# Designing a minibinder against Shewanella inosine 5'-monophosphate dehydrogenase

An arginine stands out on the edge of a β-strand in the target, inosine 5'-monophosphate dehydrogenase from Shewanella. It offers a binder a charged tip, a long aliphatic stem and an accessible backbone.

Target sequence: MVTVEQIMSHRVVTVEMDDRLATAKDIFDNVPFHHLVVLDEHNQVSGILARADLVNAISPNLGTAAELTRDIETLQKRVHQVMAHHPITIPPELDVNSASELILSKGITCLPVLVDKEIVGIVSWRDLLAHYCGLEPLNGEQP

Starting binder, 68 residues: SRLRRDILESLAFAERVFGGPPDDIEAEFFSADEVRVVFYSTKGTVEANIDDGILFWKVDLYDPAKRQ

Modelled complex:
């Protein structure tokens, strides 16, 4: 039985709740990760910001000839205003089929993996798909 | 060692985020398997908390719209 800890990413990229989307965009533009873990002021997990959440929240005119001041202002939104709050979390010993069912039934894209309230990794639908396709663990990166 | 490789990987991550090498590096070792490394640049900081092969990379980039 293959467990989540065997396929999960051990690399966790974090930002803060009060960071601006401009910061998150800079991160996503420069690194091949699809999710950021959002921490509160006590360094506890508060949410997840997916690349798709960012894309949906900012103006499509950014970086184009049609860009206006109001388009730039969409980058001033705070991470906590667009993130998924109170993410569902799982233990590292959970089997990959159960994690897959949870992702599908809840309509979510990733699951932080915790031991005693501490994050030890993240598993995404991409990690699960790579596993079912017989590929090596992605460890968080996507070309 | 595993820790050395994790520190080097964290440096590589920070360099990708910054678009160049850091200006300064500070490290605090807690044990043979646990270290905090802060990479500084004009663009911001990356703090790597490394514990037994798990890497937490906290990115704090200066937002030009915050106080410009």

All structures and changes in binding described here come from computational prediction, and none was measured in an experiment.

That arginine is target Arg11, and it forms salt bridges with Asp6 and Glu9 on the binder's first helix. The binder's fourth strand runs alongside the target backbone from His10 to Thr14, pairing with it through hydrogen bonds. Each candidate below adds one mutation to the baseline, meaning the best design so far, and is compared with it.

## Val59 to Ile

Binder Val59, in the fourth strand, shares backbone hydrogen bonding with target Thr14 and rests against target Ile27. What does the slightly larger isoleucine do here?

The mutation is computed to be unfavorable, so valine stays. The candidate has no reliable modelled pose, which leaves its contacts unknown. Both residues suit a strand, so the likely problem is too little room for the extra carbon.

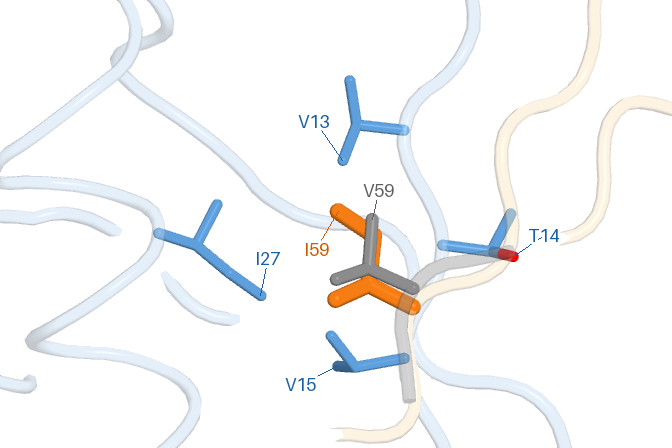
Val59 to Ile, with the old side chain in gray, the new one in orange, and target Val13, Thr14, Val15 and Ile27 in blue. The close-ups each come from a single predicted structure, whose polar contacts are dashed; some don't hold up in repeat predictions, and the text doesn't count them.

## Val59 to Asn

What if the same valine, lying against target Ile27, becomes a polar asparagine?

This candidate is expected to be a far weaker binder and is set aside. Its placement on the target is uncertain. An amide probably gives up water here without finding new hydrogen-bond partners. Together with isoleucine, it suggests a spot that is both tight and hydrophobic.

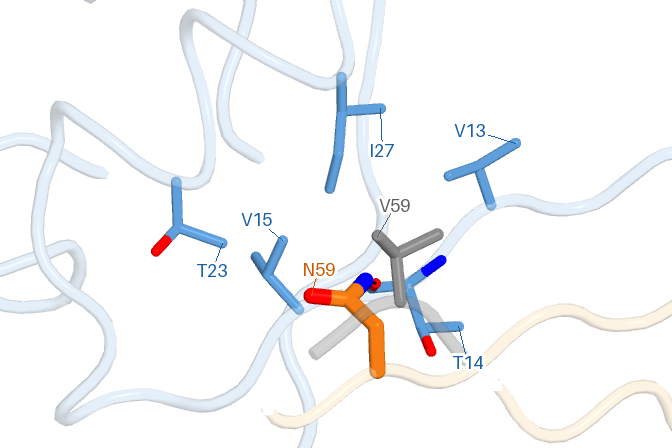
Val59 to Asn, near target Val13, Thr14, Val15, Thr23 and Ile27.

## Leu55 to Pro

Binder Leu55 pairs its backbone with target His10 and Val12, while its side chain leans on Arg11. How does proline fare in its place?

Proline is computed to be strongly unfavorable, and the baseline stands. No dependable complex emerges. Proline lacks a backbone NH and restricts the shape of the chain, so it probably disrupts the strand pairing.

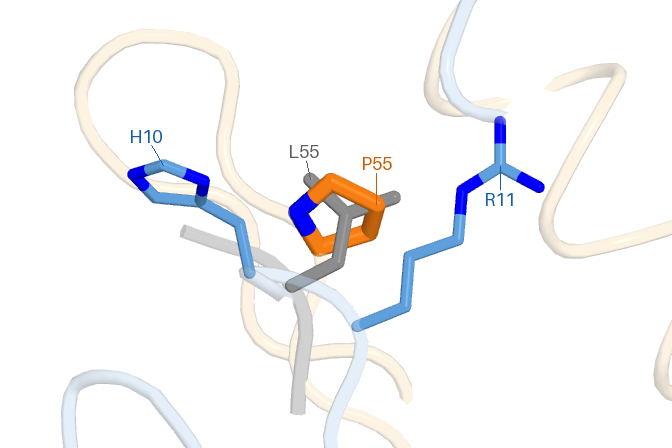
Leu55 to Pro, beside target His10 and Arg11.

## Ile54 to Trp

Binder Ile54, at the start of the fourth strand, sits against target Val120. What happens with a tryptophan there?

A weaker binder is expected, so isoleucine remains. The prediction does not settle on a trustworthy pose. The broad indole ring may be too bulky for this patch, even though it is largely hydrophobic.

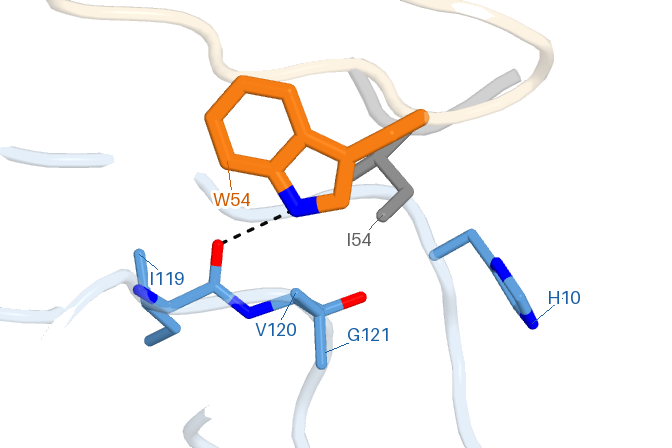
Ile54 to Trp, with target His10, Ile119, Val120 and Gly121.

## Gly44 to Tyr

Binder Gly44, in the third strand, has no consistent contact with the target. What comes of giving it a tyrosine side chain?

The mutation is computed to be favorable and enters the baseline. Tyr44 lies against Thr23 and Asp26 on a target helix and hydrogen-bonds to Asp26. The ring appears to span a gap that glycine leaves open, extending the interface beyond the paired strands.

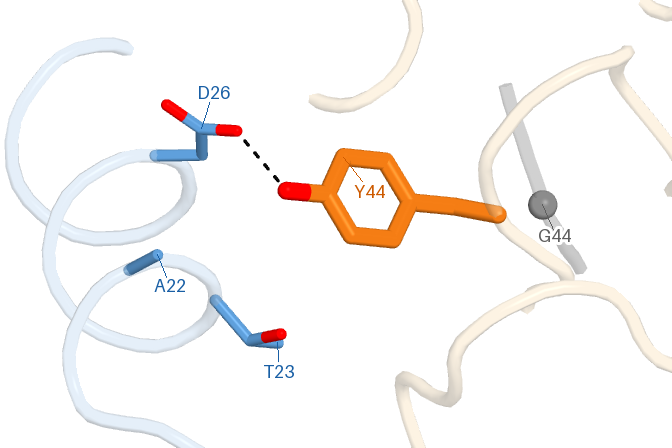
Gly44 to Tyr, near target Ala22, Thr23 and Asp26.

## Leu55 to Ile

Binder Leu55 touches target Arg11 and bonds through its backbone to His10 and Val12. Does its isomer, isoleucine, behave any differently?

This candidate is expected to be a stronger binder and becomes the baseline. Ile55 has the same partners as leucine, so the contacts do not explain the gain. One possibility is that branching at the β-carbon, which favors an extended backbone, steadies the strand while the side chain still covers Arg11.

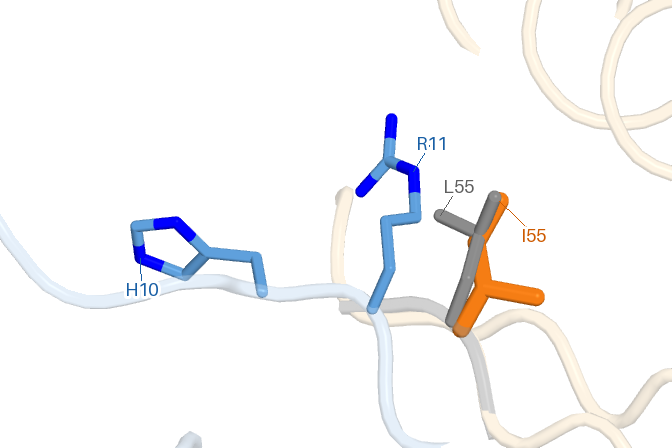
Leu55 to Ile, beside target His10 and Arg11.

## Tyr44 to Arg

Binder Tyr44 covers target Thr23 and Asp26 and hydrogen-bonds to the latter. How does a positively charged arginine compare?

Arginine is computed to be unfavorable, and tyrosine is kept. Arg44 touches both target residues, hydrogen-bonds to Thr23 and forms a salt bridge with Asp26. However, the neighboring binder Lys43 loses its own salt bridge to Asp26. The candidate seems to trade one ion pair for another while giving up the aromatic ring.

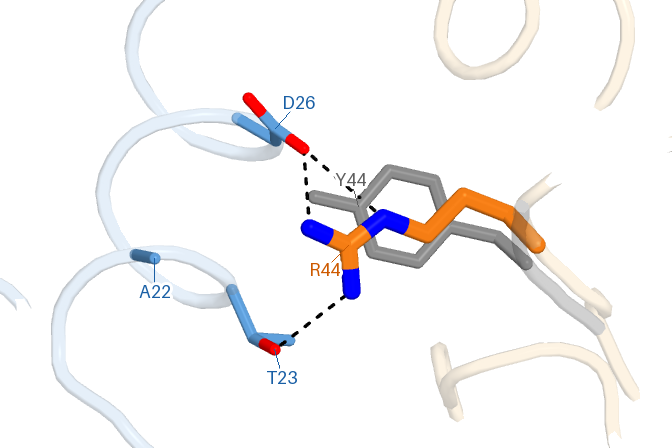
Tyr44 to Arg, near target Ala22, Thr23 and Asp26.

## Asp51 to Lys

Binder Asp51, in the third strand, makes no lasting contact with the target. What does reversing its charge with lysine do?

The result is expected to be a stronger binder, and Lys51 is carried forward. Lysine makes no lasting contact either, so no direct interaction accounts for this. The target sequence is acidic overall, and removing a negative charge may ease long-range repulsion.

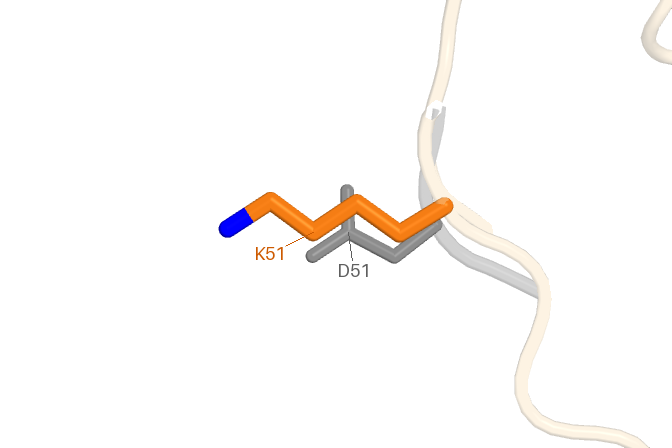
Asp51 to Lys, with no target residue close enough to be drawn.

## Ile55 to Thr

Binder Ile55 lies on target Arg11 and pairs with the backbone of His10 and Val12. What follows from threonine, also β-branched but smaller and polar?

A much weaker binder is expected, so isoleucine stays. Thr55 keeps the backbone pairing but no longer rests on Arg11, and binder Gly53 loses its backbone hydrogen bond to that arginine. Branching alone is apparently insufficient: the position also seems to need enough hydrocarbon to support the arginine's stem.

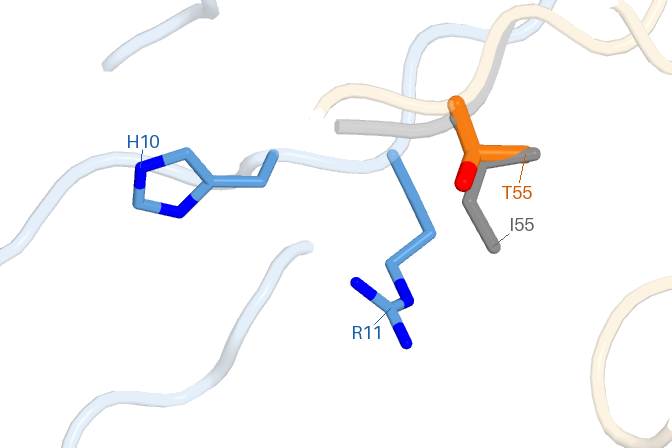
Ile55 to Thr, beside target His10 and Arg11.

## Lys58 to Asp

Binder Lys58, in the fourth strand, lies along target Glu16, forms a salt bridge with it and hydrogen-bonds to target Asn43. What if it becomes aspartate?

The mutation is computed to be roughly neutral, and the baseline keeps lysine. Asp58 hydrogen-bonds to target Thr14 but sits near the like charge of Glu16. Binder Glu9 also comes close to target Glu141. The new bond may offset these costs, or the original salt bridge may contribute little.

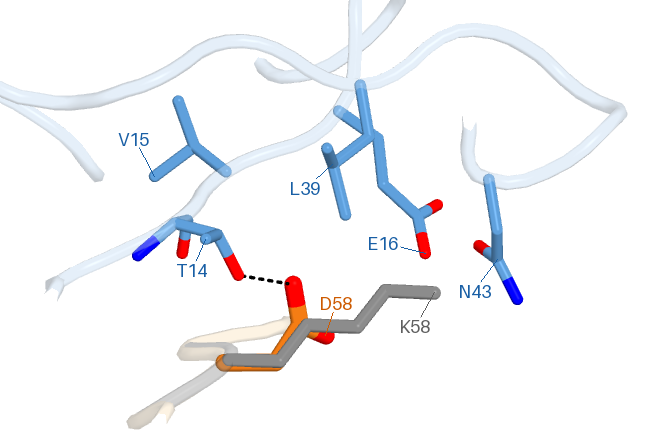
Lys58 to Asp, with target Thr14, Val15, Glu16, Leu39 and Asn43.

## Phe13 to Asn

From the binder's first helix, Phe13 nestles among target Val13, Val31 and Phe33. What is the effect of asparagine here?

It is computed to be highly unfavorable, and phenylalanine is retained. The candidate cannot be placed on the target with confidence. A short polar side chain presumably leaves this hydrophobic patch uncovered, depriving the helix of an anchor.

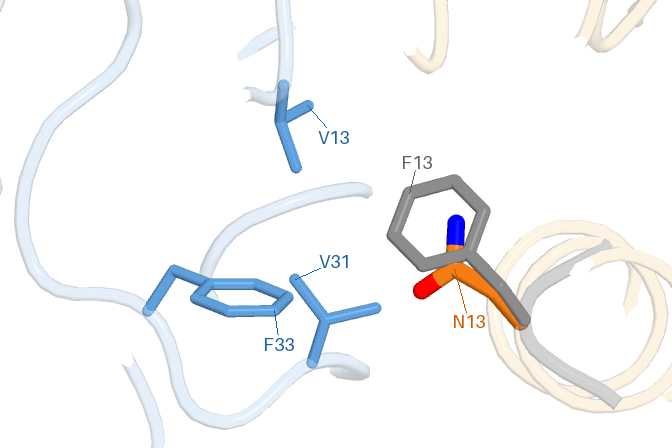
Binder Phe13 to Asn, facing target Val13, Val31 and Phe33.

## Phe56 to Ile

Binder Phe56, in the fourth strand, meets target Val12 and Ile119. How does the design respond to isoleucine?

This mutation is computed to be favorable and joins the baseline. Ile56 meets the same residues, and binder Trp57 gains a further backbone hydrogen bond to target Thr14. A compact, β-branched side chain may let the strands settle closer together while preserving the hydrophobic contact.

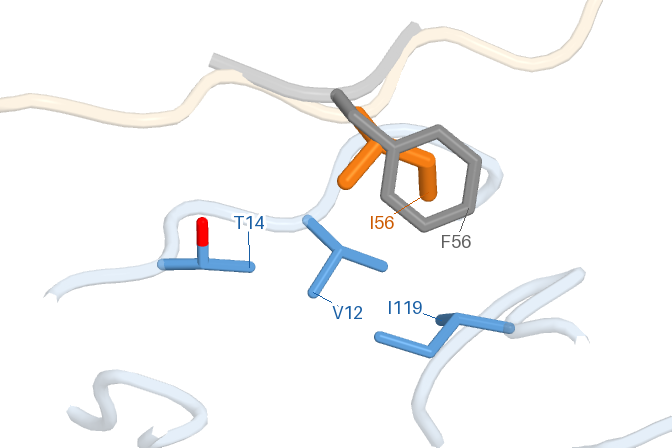
Phe56 to Ile, near target Val12, Thr14 and Ile119.

## Val35 to Ala

Binder Val35 belongs to the second strand and has no regular partner on the target. Does trimming it to alanine matter?

Predicted binding is about the same, and valine stays. Ala35 also remains out of contact, and the smaller side chain apparently leaves the binding face undisturbed.

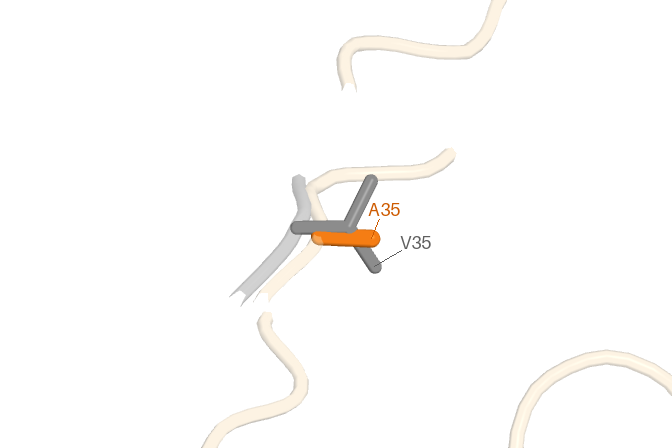
Val35 to Ala, with no target residue near enough to appear.

## Leu8 to Ala

Binder Leu8 shares a helix with Asp6, Glu9 and Phe13 but does not itself engage the target. What does alanine do here?

The candidate is expected to bind about as well as the baseline, which keeps leucine. Ala8 gains no contact, suggesting that the helix does its work at the interface through other positions.

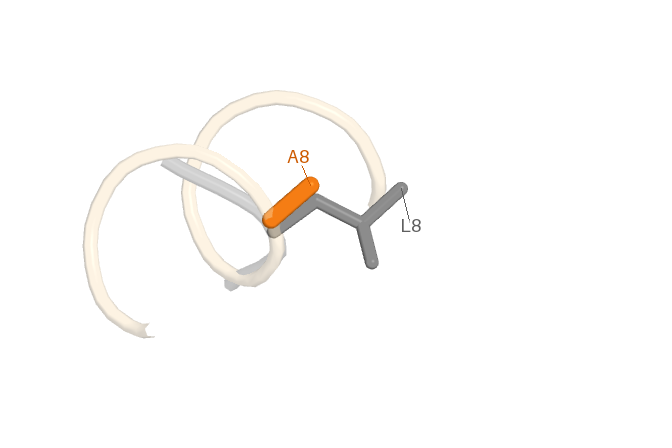
Leu8 to Ala, with no target residue within drawing distance.

## Lys58 to Asn

Binder Lys58 still has its salt bridge to target Glu16 and its hydrogen bond to Asn43. How does an uncharged asparagine compare?

The computed effect is essentially neutral, so lysine remains. Asn58 hydrogen-bonds to target Thr14 instead. Binder Trp57 loses its contact with target Val13 and its added backbone bond to Thr14. With lysine, aspartate and asparagine faring alike, charge at this position seems to matter little.

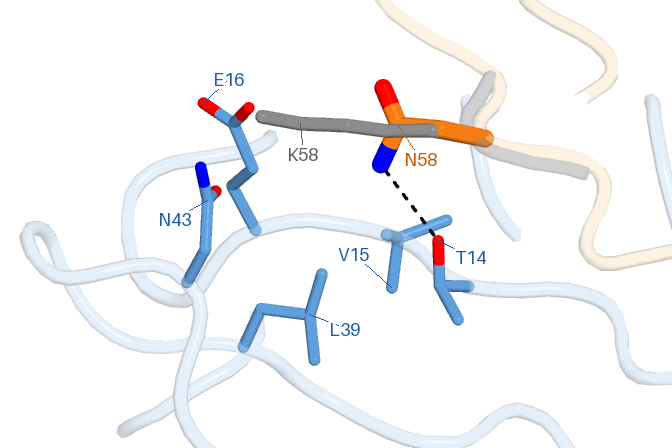
Lys58 to Asn, with target Thr14, Val15, Glu16, Leu39 and Asn43.

## Lys51 to Met

Binder Lys51 has no persistent partner on the target. What happens with methionine, similarly long but uncharged?

Neither stronger nor weaker binding is expected, and the baseline is unchanged. Met51 likewise forms no persistent contact. This suggests that the earlier gain here comes from removing aspartate more than from adding a positive charge.

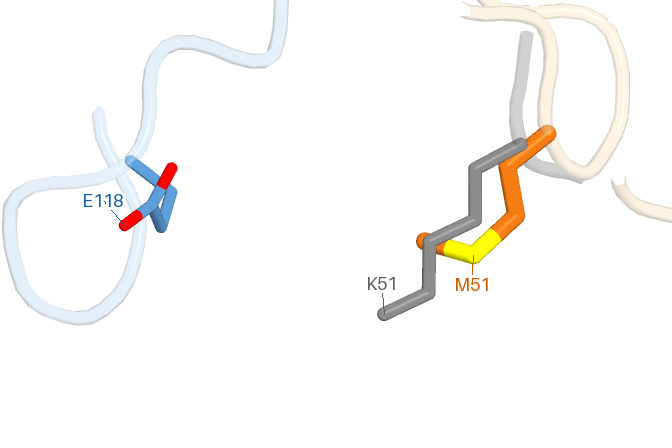
Lys51 to Met, with target Glu118.

## Asp60 to His

Binder Asp60, late in the fourth strand, sits near the like charges of target Glu16 and Asp19. What does histidine change?

The mutation is computed to make little difference, so aspartate stays. His60 only grazes Asp19, and the like-charge pairing is gone. Water may already screen that repulsion, leaving little to gain by removing it.

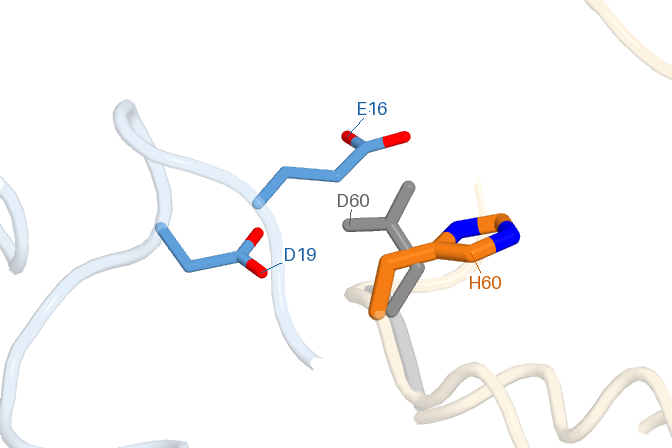
Asp60 to His, near target Glu16 and Asp19.

## Leu61 to Asn

Binder Leu61, at the far end of the fourth strand, only brushes target Thr23 in the baseline. What if it becomes asparagine?

This candidate is expected to be a comparable binder, and leucine is kept. Asn61 hydrogen-bonds to Thr23, but such a bond at the rim of an interface probably does little more than replace one to water.

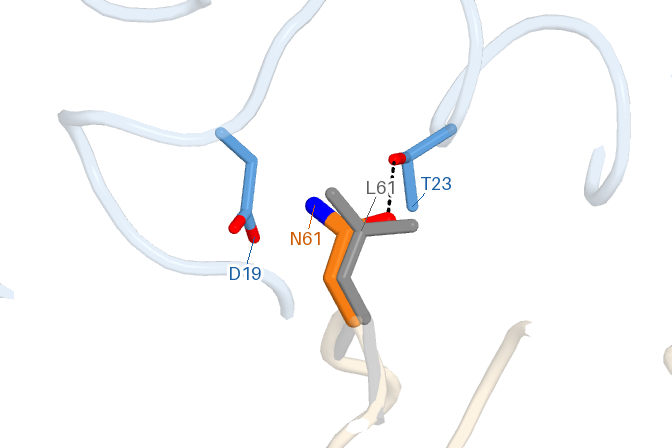
Leu61 to Asn, near target Asp19 and Thr23.

## The best design

The top-ranked design combines Gly44 to Tyr, Asp51 to Lys, Leu55 to Ile and Phe56 to Ile. It is expected to be a far stronger binder than the starting design, and its interface is predicted with confidence.

Final sequence: SRLRRDILESLAFAERVFGGPPDDIEAEFFSADEVRVVFYSTKYTVEANIKDGIIIWKVDLYDPAKRQ

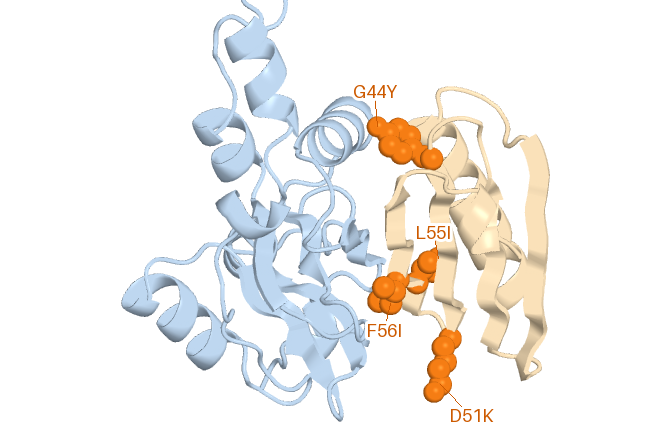
The whole final complex, with the target in pale blue, the binder in pale orange and the side chains that differ from the start as orange spheres.

## What this target wants from a binder

The predictions favor a binder strand that pairs with target His10, Val12 and Thr14 through the backbone of positions 55, 57 and 59. Along it they prefer hydrophobic, β-branched side chains: isoleucine at 54, 55 and 56, and the smaller valine at 59. Binder Trp57 lies against target Arg11, Val13 and Phe33, though no candidate tests it.

Around this strand, the favored design holds target Arg11 with binder Ile55, the Gly53 backbone and the untested Asp6 and Glu9. Aromatic rings are preferred at binder position 13, where phenylalanine covers a hydrophobic patch, and at 44, where tyrosine reaches target Thr23 and Asp26. Binder positions 8, 35, 58, 60 and 61 tolerate the mutations tried, even when a salt bridge or hydrogen bond comes or goes.

On the binder, the predictions argue against proline in the paired strand, small polar residues at 13, 55 and 59, extra bulk at 54 and 59, arginine at 44 and aspartate at 51.